Side-chain replacements in a nanobody against Bacteroidales fluoroacetyl-CoA thioesterase

Target, fluoroacetyl-CoA thioesterase: MELNIPESLIYEIKQTVASEHTAKAYGSGLAEVYATPAMIALMENAAYKSIEEFLPEGYSSVGMEINMQHLKATLPGKEVKAISKVTDVDGRKVTFEIKVFENEELAGSATHRRFVINSQRFMEKLNS

Starting nanobody (both chains numbered sequentially): QVQLQESGGGLVQAGGSLRLSCAASGRTSSLNAMGWFRKAPGKEREFVAAIHRDFDDPYYADSVKGRFAFSRDNAKNTVYLQMNSLKPEDTAVYYCVAGPRRNYTLDAEETYDYWGQGTQVTVSS

The predicted pose of the binder on its target:
């Protein structure tokens, strides 16, 4: 199938870091700072939402890989912004560059790849 | 408010080069992207190139990729378009553009709230 996802697509979302987003809450460490896995979830959320409106009805995307750096610690109560950019569309594979900022300071960056699926067929295959 | 001032247009022979500049003034801290569109006689405006402030790589229209190079000077709030290997079909008024809204495509006209007056580029055969 031919997807009409623009290769110039930019999408941003914001999140206020809450107690449930900390490493302590995630079980990924003892510090009460924004957890690396929570930042990864925000990054994937930005990427998937950016392309969702361009997908046919009944289609969505699943993550294939993410290569990420967590560059700055963020305290609860602070706001972060994730920005995704589509860098390549190859059939059903979509590649992103994603950055996360606290204010204007880079807090994380990633390359990420997603695969576009028909949700019903995908779940039927897994349940067979 | 943001004001955009283009410069660097002119007449050049095919195969030649020109460098366009666009200086932004006013409330420039609100800008997330800057770029260039062009309008040739009898054609619709078309996207040329743009860059988002948070990414290093410009996005180019296929028709200019490899011939045009976009750059920026953040200290001067200025972007440049180096146009090499110019062809007669590159003849157009080139508009500097700036914006935008959140959640956009860099090549859509609707992305950009601010447009310069344009600078004429004429490529003779």
């Amino acid at each position: 199938m031919e997807l009409n996802i623009p290769e110039s697509l930019i999408y941003e979302i914001k999140q206020t870091v809450a107690s449930e987003h900390t490493a302590k809450a995630y079980g990924s460490g003892l510090a009460e700072v924004y957890a690396t896995p929570a930042m990864i979830a925000l990054m994937e959320n930005a990427a998937y939402k950016s392309i969702e409106e361009f997908l046919p009805e009944g289609y969505s995307s699943v993550g294939m890989e993410i290569n990420m750096q967590h560059l700055k610690a963020t305290l609860p109560g602070k706001e972060v912004k994730a920005i995704s950019k589509v860098t390549d569309v190859d059939g059903r594979k979509v590649t992103f560059e994603i950055k996360v900022f606290e204010n204007e300071e880079l807090a994380g960056s990633a390359t990420h790849r997603r695969f576009v699926i028909n949700s019903q067929r995908f779940m039927e295959k897994l349940n067979s | 408010q943001v004001q955009l001032q283009e410069s660097g247009g002119g007449l050049v022979q095919a195969g030649g080069s020109l460098r366009l500049s666009c200086a932004a003034s006013g409330r420039t801290s609100s800008l997330n992207a800057m770029g260039w569109f062009r309008k040739a006689p009898g054609k619709e405006r078309e996207f040329v190139a743009a860059i988002h402030r948070d990414f290093d790589d410009p996005y180019y229209a296929d028709s200019v990729k490899g011939r045009f190079a976009f750059s920026r000077d953040n200290a001067k709030n200025t972007v440049y378009l180096q146009m090499n290997s110019l062809k007669p079909e590159d003849t157009a008024v080139y508009y500097c553009v700036a914006g935008p809204r959140r959640n956009y495509t860099l090549d859509a006209e609707e992305t950009y709230d601010y447009w310069g007056q344009g600078t004429q580029v004429t490529v003779s055969s």

All structures and binding outcomes came from computation rather than measurement.

(1) Variant p.Asp54Leu/p.Asn103Ser was made from the starting nanobody, the initial parent. In CDR2, Asp54 had contacted target Ile83 and Phe101 and hydrogen-bonded through its backbone to target Lys99. In CDR3, Asn103 had rested on target Tyr11 and hydrogen-bonded to the backbone of target Glu12. With both replacements in place, predicted binding was much weaker than for the parent. The variant could not be placed reliably on the target, leaving the cause unresolved.

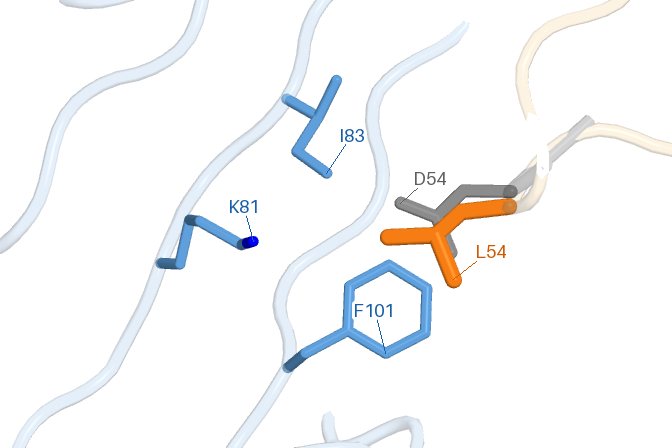
Replacement p.Asp54Leu near target Lys81, Ile83 and Phe101, with the old side chain gray, the new one orange and target residues blue. In every panel, a dashed line is a polar contact in that particular model; some don't hold up in repeat predictions, and the text doesn't count them.

(2) Variant p.Phe55Ile/p.Asn103Leu/p.Thr105Ala altered Asn103, Phe55, which had touched target Ile10, Ile83, Ser84, Lys85, Glu97 and Lys99, and Thr105, which had touched target Pro6 and Leu9. It yielded a binder predicted to grip far less firmly than the parent. Its contacts were uncertain, but losing an aromatic ring, a hydrogen-bonding amide and bulk at position 105 could each have contributed.

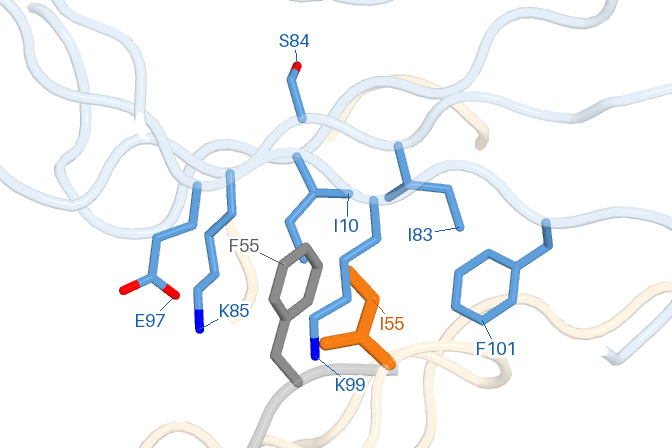
Replacement p.Phe55Ile among target Ile10, Ile83, Lys85, Glu97 and Lys99.

(3) Variant p.Asp54Val/p.Asn103Val introduced β-branched, nonpolar residues where the parent met target Ile83 and Phe101, and target Tyr11 and Glu12, respectively. The prediction: a worse binder. No dependable complex emerged, although valine's inability to form side-chain hydrogen bonds may have mattered at position 103.

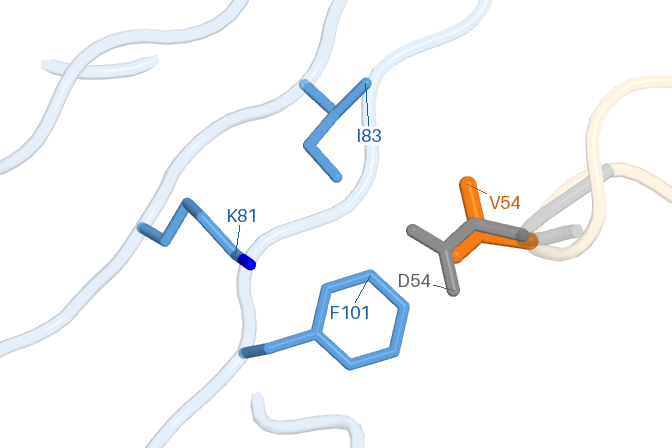
Replacement p.Asp54Val near target Lys81, Ile83 and Phe101.

(4) Replacement p.Asn103Ser alone shortened the residue adjoining target Tyr11 and Glu12. It seemed to hurt modelled binding. The new geometry was uncertain, but the result suggested that polarity alone could not stand in for the asparagine amide.

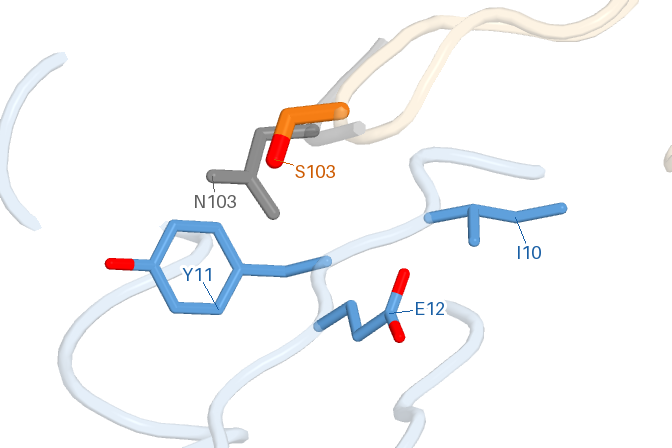
Replacement p.Asn103Ser beside target Ile10, Tyr11 and Glu12.

(5) Variant p.Thr105Val/p.Leu106Tyr changed Thr105, which had lain against target Pro6 and Leu9, and Leu106, whose backbone had hydrogen-bonded to target Ser8. Weaker binding was computed, and the starting nanobody remained the parent. Without a trustworthy structure, the effects of the lost threonine hydroxyl and the bulky tyrosine could not be distinguished.

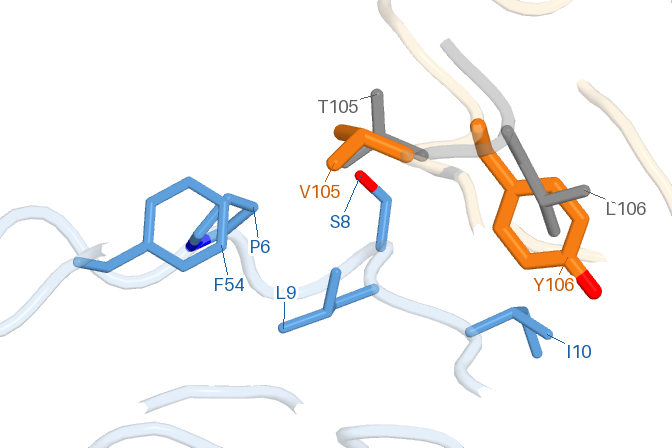
Replacements p.Thr105Val/p.Leu106Tyr with target Pro6, Ser8, Leu9, Ile10 and Phe54.

(6) Variant p.Asp54Leu/p.Arg102Gly/p.Leu106Glu changed Asp54, Leu106 and the CDR3 residue Arg102, which had formed a salt bridge with target Glu12 while lying near the like-charged target Lys14. With these replacements in place, predicted binding was stronger, and the variant became the parent. Leu54 contacted target Phe101, Gly102 only grazed the target, and Phe55 lost contact with target Ile10. Glu106 kept the backbone pairing with target Ser8 and also lay against Ser8 and target Ile10. That packing, or relief of repulsion near Lys14, may have helped, but no single replacement could be credited.

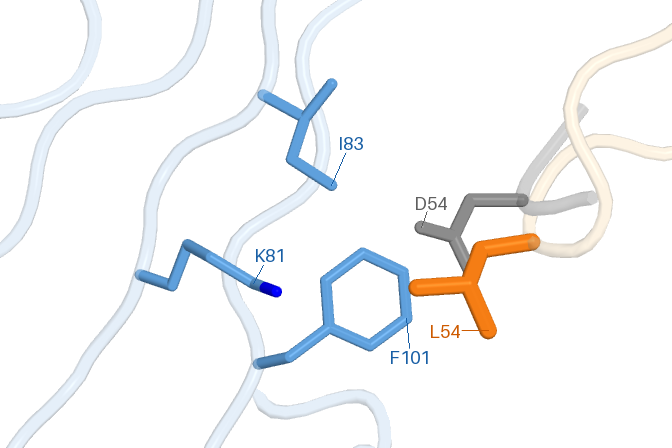
Replacement p.Asp54Leu with target Lys81, Ile83 and Phe101.

(7) Replacement p.Asn103Ser removed the amide beside target Tyr11 and Glu12 from the new parent. It yielded a binder expected to hold the target far less firmly. No reliable arrangement was obtained, but the dependence on asparagine appeared to survive the neighboring changes.

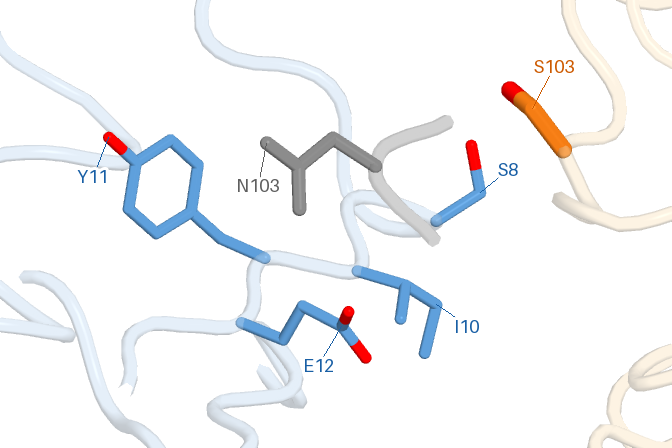
Replacement p.Asn103Ser, superimposed on the parent's pose, with target Ser8, Ile10, Tyr11 and Glu12.

(8) Replacement p.Leu54Phe enlarged the CDR2 residue that had touched target Phe101. The prediction: a much worse binder. Although neighboring aromatic rings can stack, this site may have accommodated a rigid ring poorly; the complex was too uncertain to confirm this.

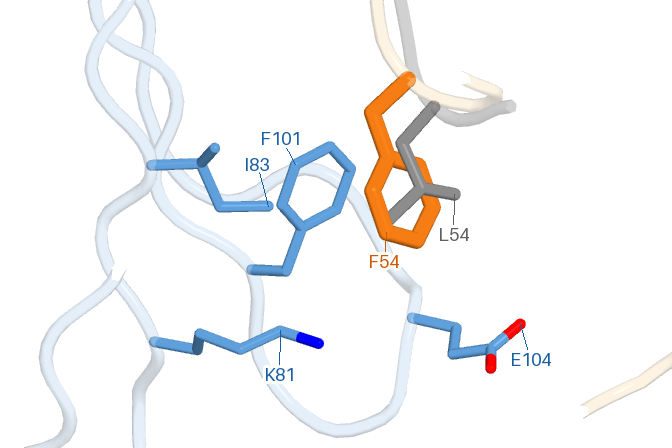
Replacement p.Leu54Phe near target Lys81, Ile83, Phe101 and Glu104.

(9) Variant p.Asp57Ser/p.Thr105Leu changed Thr105, beside target Pro6 and Leu9, and the CDR2 residue Asp57, which had hydrogen-bonded through its backbone to target Lys85 while sitting near the like-charged target Glu97. The pair seemed to help modelled binding greatly and was carried forward. Ser57 kept the backbone bond and gained a hydrogen bond to Glu97, while Leu105 lay against Pro6 and Leu9. Packing was also gained between His52 and target Ile83, and between Asp107 and target Ser8. Both reduced charge repulsion and fuller coverage of a nonpolar patch were plausible causes, and neither was tested alone.

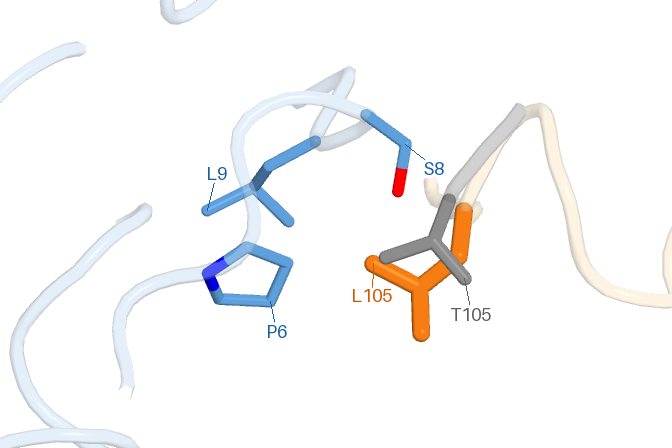
Replacement p.Thr105Leu beside target Pro6, Ser8 and Leu9.

(10) Variant p.Asn32Asp/p.Tyr104Gly changed Asn32 in CDR1, which had only brushed target Glu12, and Tyr104 in CDR3, which had both leaned on target Ile10 and paired with its backbone. Much weaker binding was computed. Asp32 made no lasting contact, and Gly104 kept only the backbone bond. Leu54 and Phe55 gained contacts with target Ile83 and Ile10, respectively, but His52 left Ile83 and Arg101 approached the like-charged target Lys81. Loss of the ring and added loop flexibility probably contributed, although Asp32 could not be excluded.

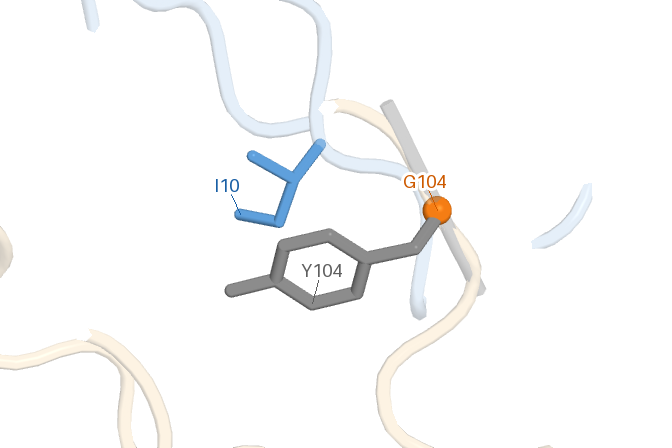
Replacement p.Tyr104Gly beside target Ile10.

(11) Variant p.Leu54Phe/p.Phe55Leu/p.Ser57Ala reshaped CDR2. Leu54 had touched target Phe101, Phe55 had covered target Ile83, Lys85, Glu97 and Lys99, and Ser57 had hydrogen-bonded to Lys85 and Glu97. With all three replacements in place, predicted binding was far weaker than for the parent. Phe54 touched target Phe101 and Glu104, Leu55 kept its predecessor's partners, and Ala57 contacted Lys85 and bonded through its backbone to Glu97. Binder Asp56 gained a salt bridge with Lys99 and a backbone bond to Glu97, but also approached that residue's negative charge. This repulsion, the missing ring and hydroxyl, and Phe54 (unfavorable alone in variant 8) may have outweighed the new contacts.

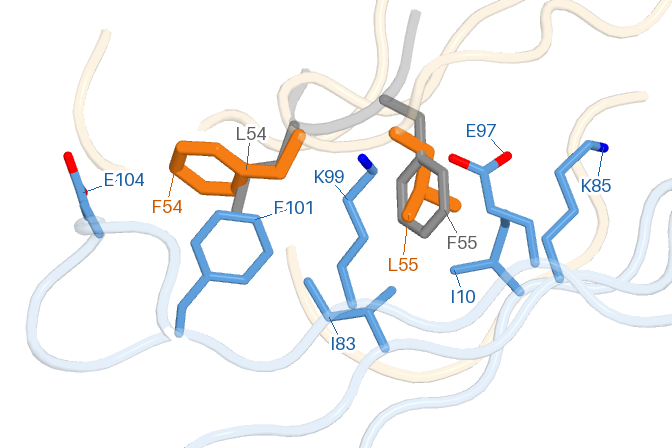
Replacements p.Leu54Phe/p.Phe55Leu among target Ile83, Lys85, Glu97, Lys99, Phe101 and Glu104.

(12) Replacement p.Asn103Ser, facing target Tyr11 and Glu12, was made in the parent carrying Ser57 and Leu105. It yielded a binder predicted to grip less firmly. Ser103 retained both the Tyr11 contact and the hydrogen bond to the Glu12 backbone, so the contacts did not explain the loss.

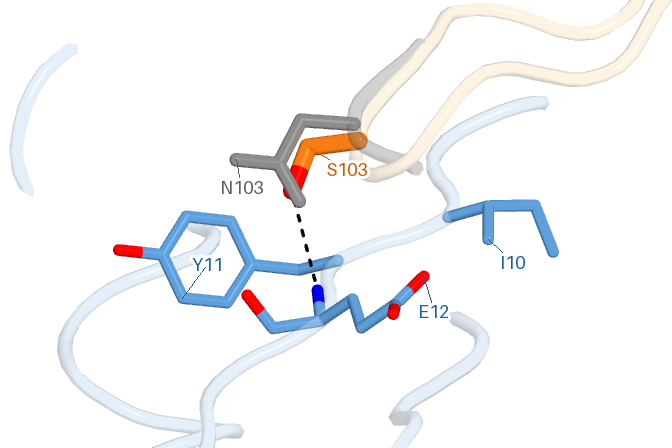
Replacement p.Asn103Ser with target Ile10, Tyr11 and Glu12.

(13) Variant p.Tyr59Trp/p.Leu105Phe enlarged Tyr59 in CDR2, which had rested on target Glu7 and Ser8, and Leu105, which had covered target Pro6 and Leu9. The prediction: a far worse binder. Its placement was unreliable, but either larger side chain might have crowded this stretch of the target.

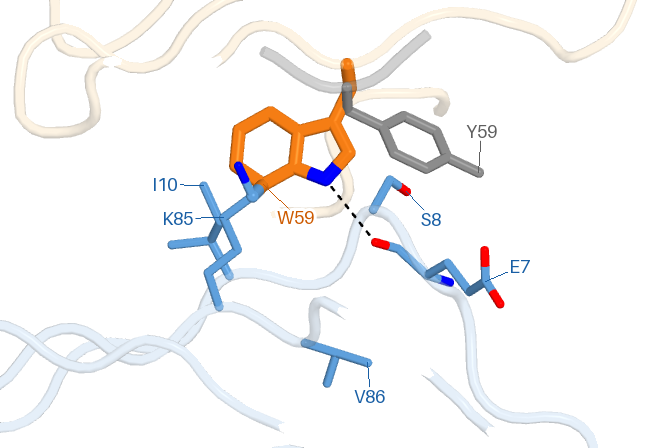
Replacement p.Tyr59Trp near target Glu7, Ser8, Ile10, Lys85 and Val86.

(14) Replacement p.Pro100Glu changed a CDR3 residue that had no persistent contact with the target. Tighter binding was computed, and the variant became the parent. Glu100 also lacked a stable target partner, so contacts did not account for the gain. Releasing proline's backbone constraint may have let the loop settle more favorably.

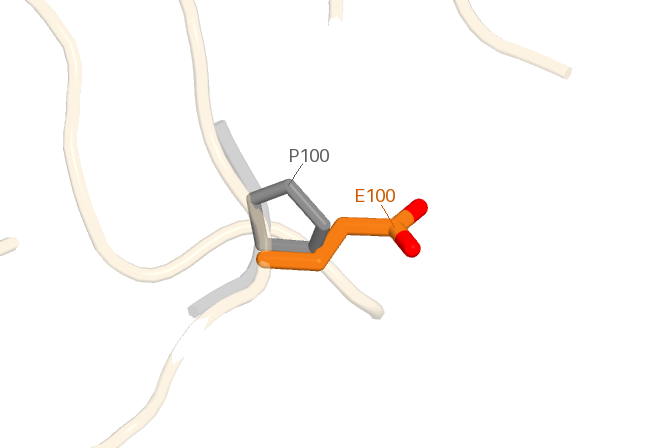
Replacement p.Pro100Glu, with no target residue near enough to be drawn.

(15) Variant p.Asp56Ser/p.Gly102Leu/p.Asp107Glu changed Asp56, which had grazed target Lys99, Gly102, which had skimmed target Ile10, Tyr11 and Glu12, and Asp107, which had touched and hydrogen-bonded to target Ser8. The combination seemed to hurt modelled binding severely and was not retained. Ser56 made no lasting contact, Leu102 remained peripheral, and Glu107 touched Ser8 without the hydrogen bond. Glu106 lost a salt bridge with target Lys85, and Arg53 approached the like-charged target Lys81. These polar changes offered a likely explanation, though not one traceable to a single replacement.

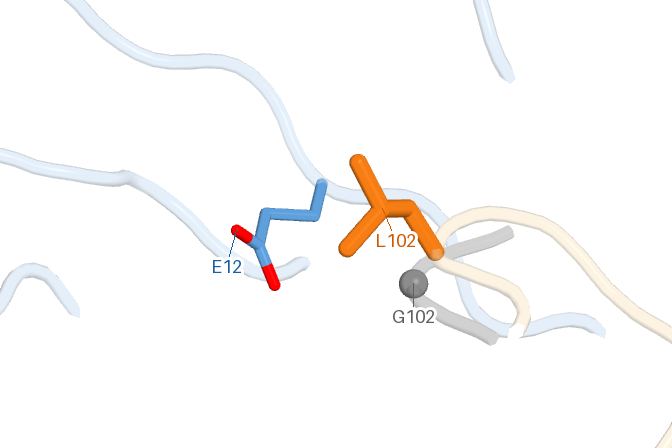
Replacement p.Gly102Leu beside target Glu12.

The best design was variant 14, carrying p.Asp54Leu/p.Asp57Ser/p.Pro100Glu/p.Arg102Gly/p.Thr105Leu/p.Leu106Glu. It had a confidently modelled interface and was predicted to bind far better than the starting nanobody.

Final sequence: QVQLQESGGGLVQAGGSLRLSCAASGRTSSLNAMGWFRKAPGKEREFVAAIHRLFDSPYYADSVKGRFAFSRDNAKNTVYLQMNSLKPEDTAVYYCVAGERGNYLEDAEETYDYWGQGTQVTVSS

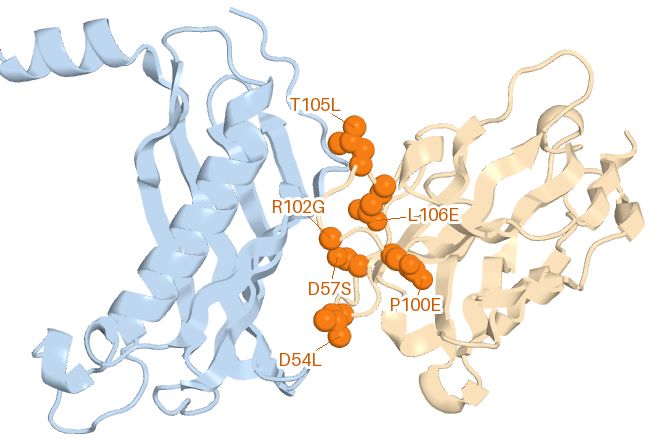
The final complex, with the target pale blue, the binder pale orange and side chains differing from the start shown as orange spheres.

Overall, the predictions favored a CDR3 running along target residues Pro6 to Glu12, with backbone pairing from binder positions 104 and 106. The preferred side chains were asparagine at 103 against target Tyr11 and Glu12, tyrosine at 104 on target Ile10, and leucine at 105 on target Pro6 and Leu9. Glutamate at 106 reached target Lys85, and the shorter aspartate at 107 hydrogen-bonded to target Ser8. Glutamate was preferred to proline at 100 despite lacking a stable contact.

In CDR2, the favored design placed His52 on target Ile83, Arg53 in a salt bridge with target Glu104, and aliphatic Leu54 on target Phe101. Aromatic Phe55 spanned target Ile83, Lys85, Glu97 and Lys99, Tyr59 lay on target Glu7 and Ser8, and position 57 was polar but uncharged.

The predictions most directly disfavored serine at 103 and phenylalanine at 54. Combined replacements also argued, less conclusively, against removing the rings at 55 or 104, introducing larger aromatics at 59, 105 or 106, and bringing like charges near target Lys81 or Glu97.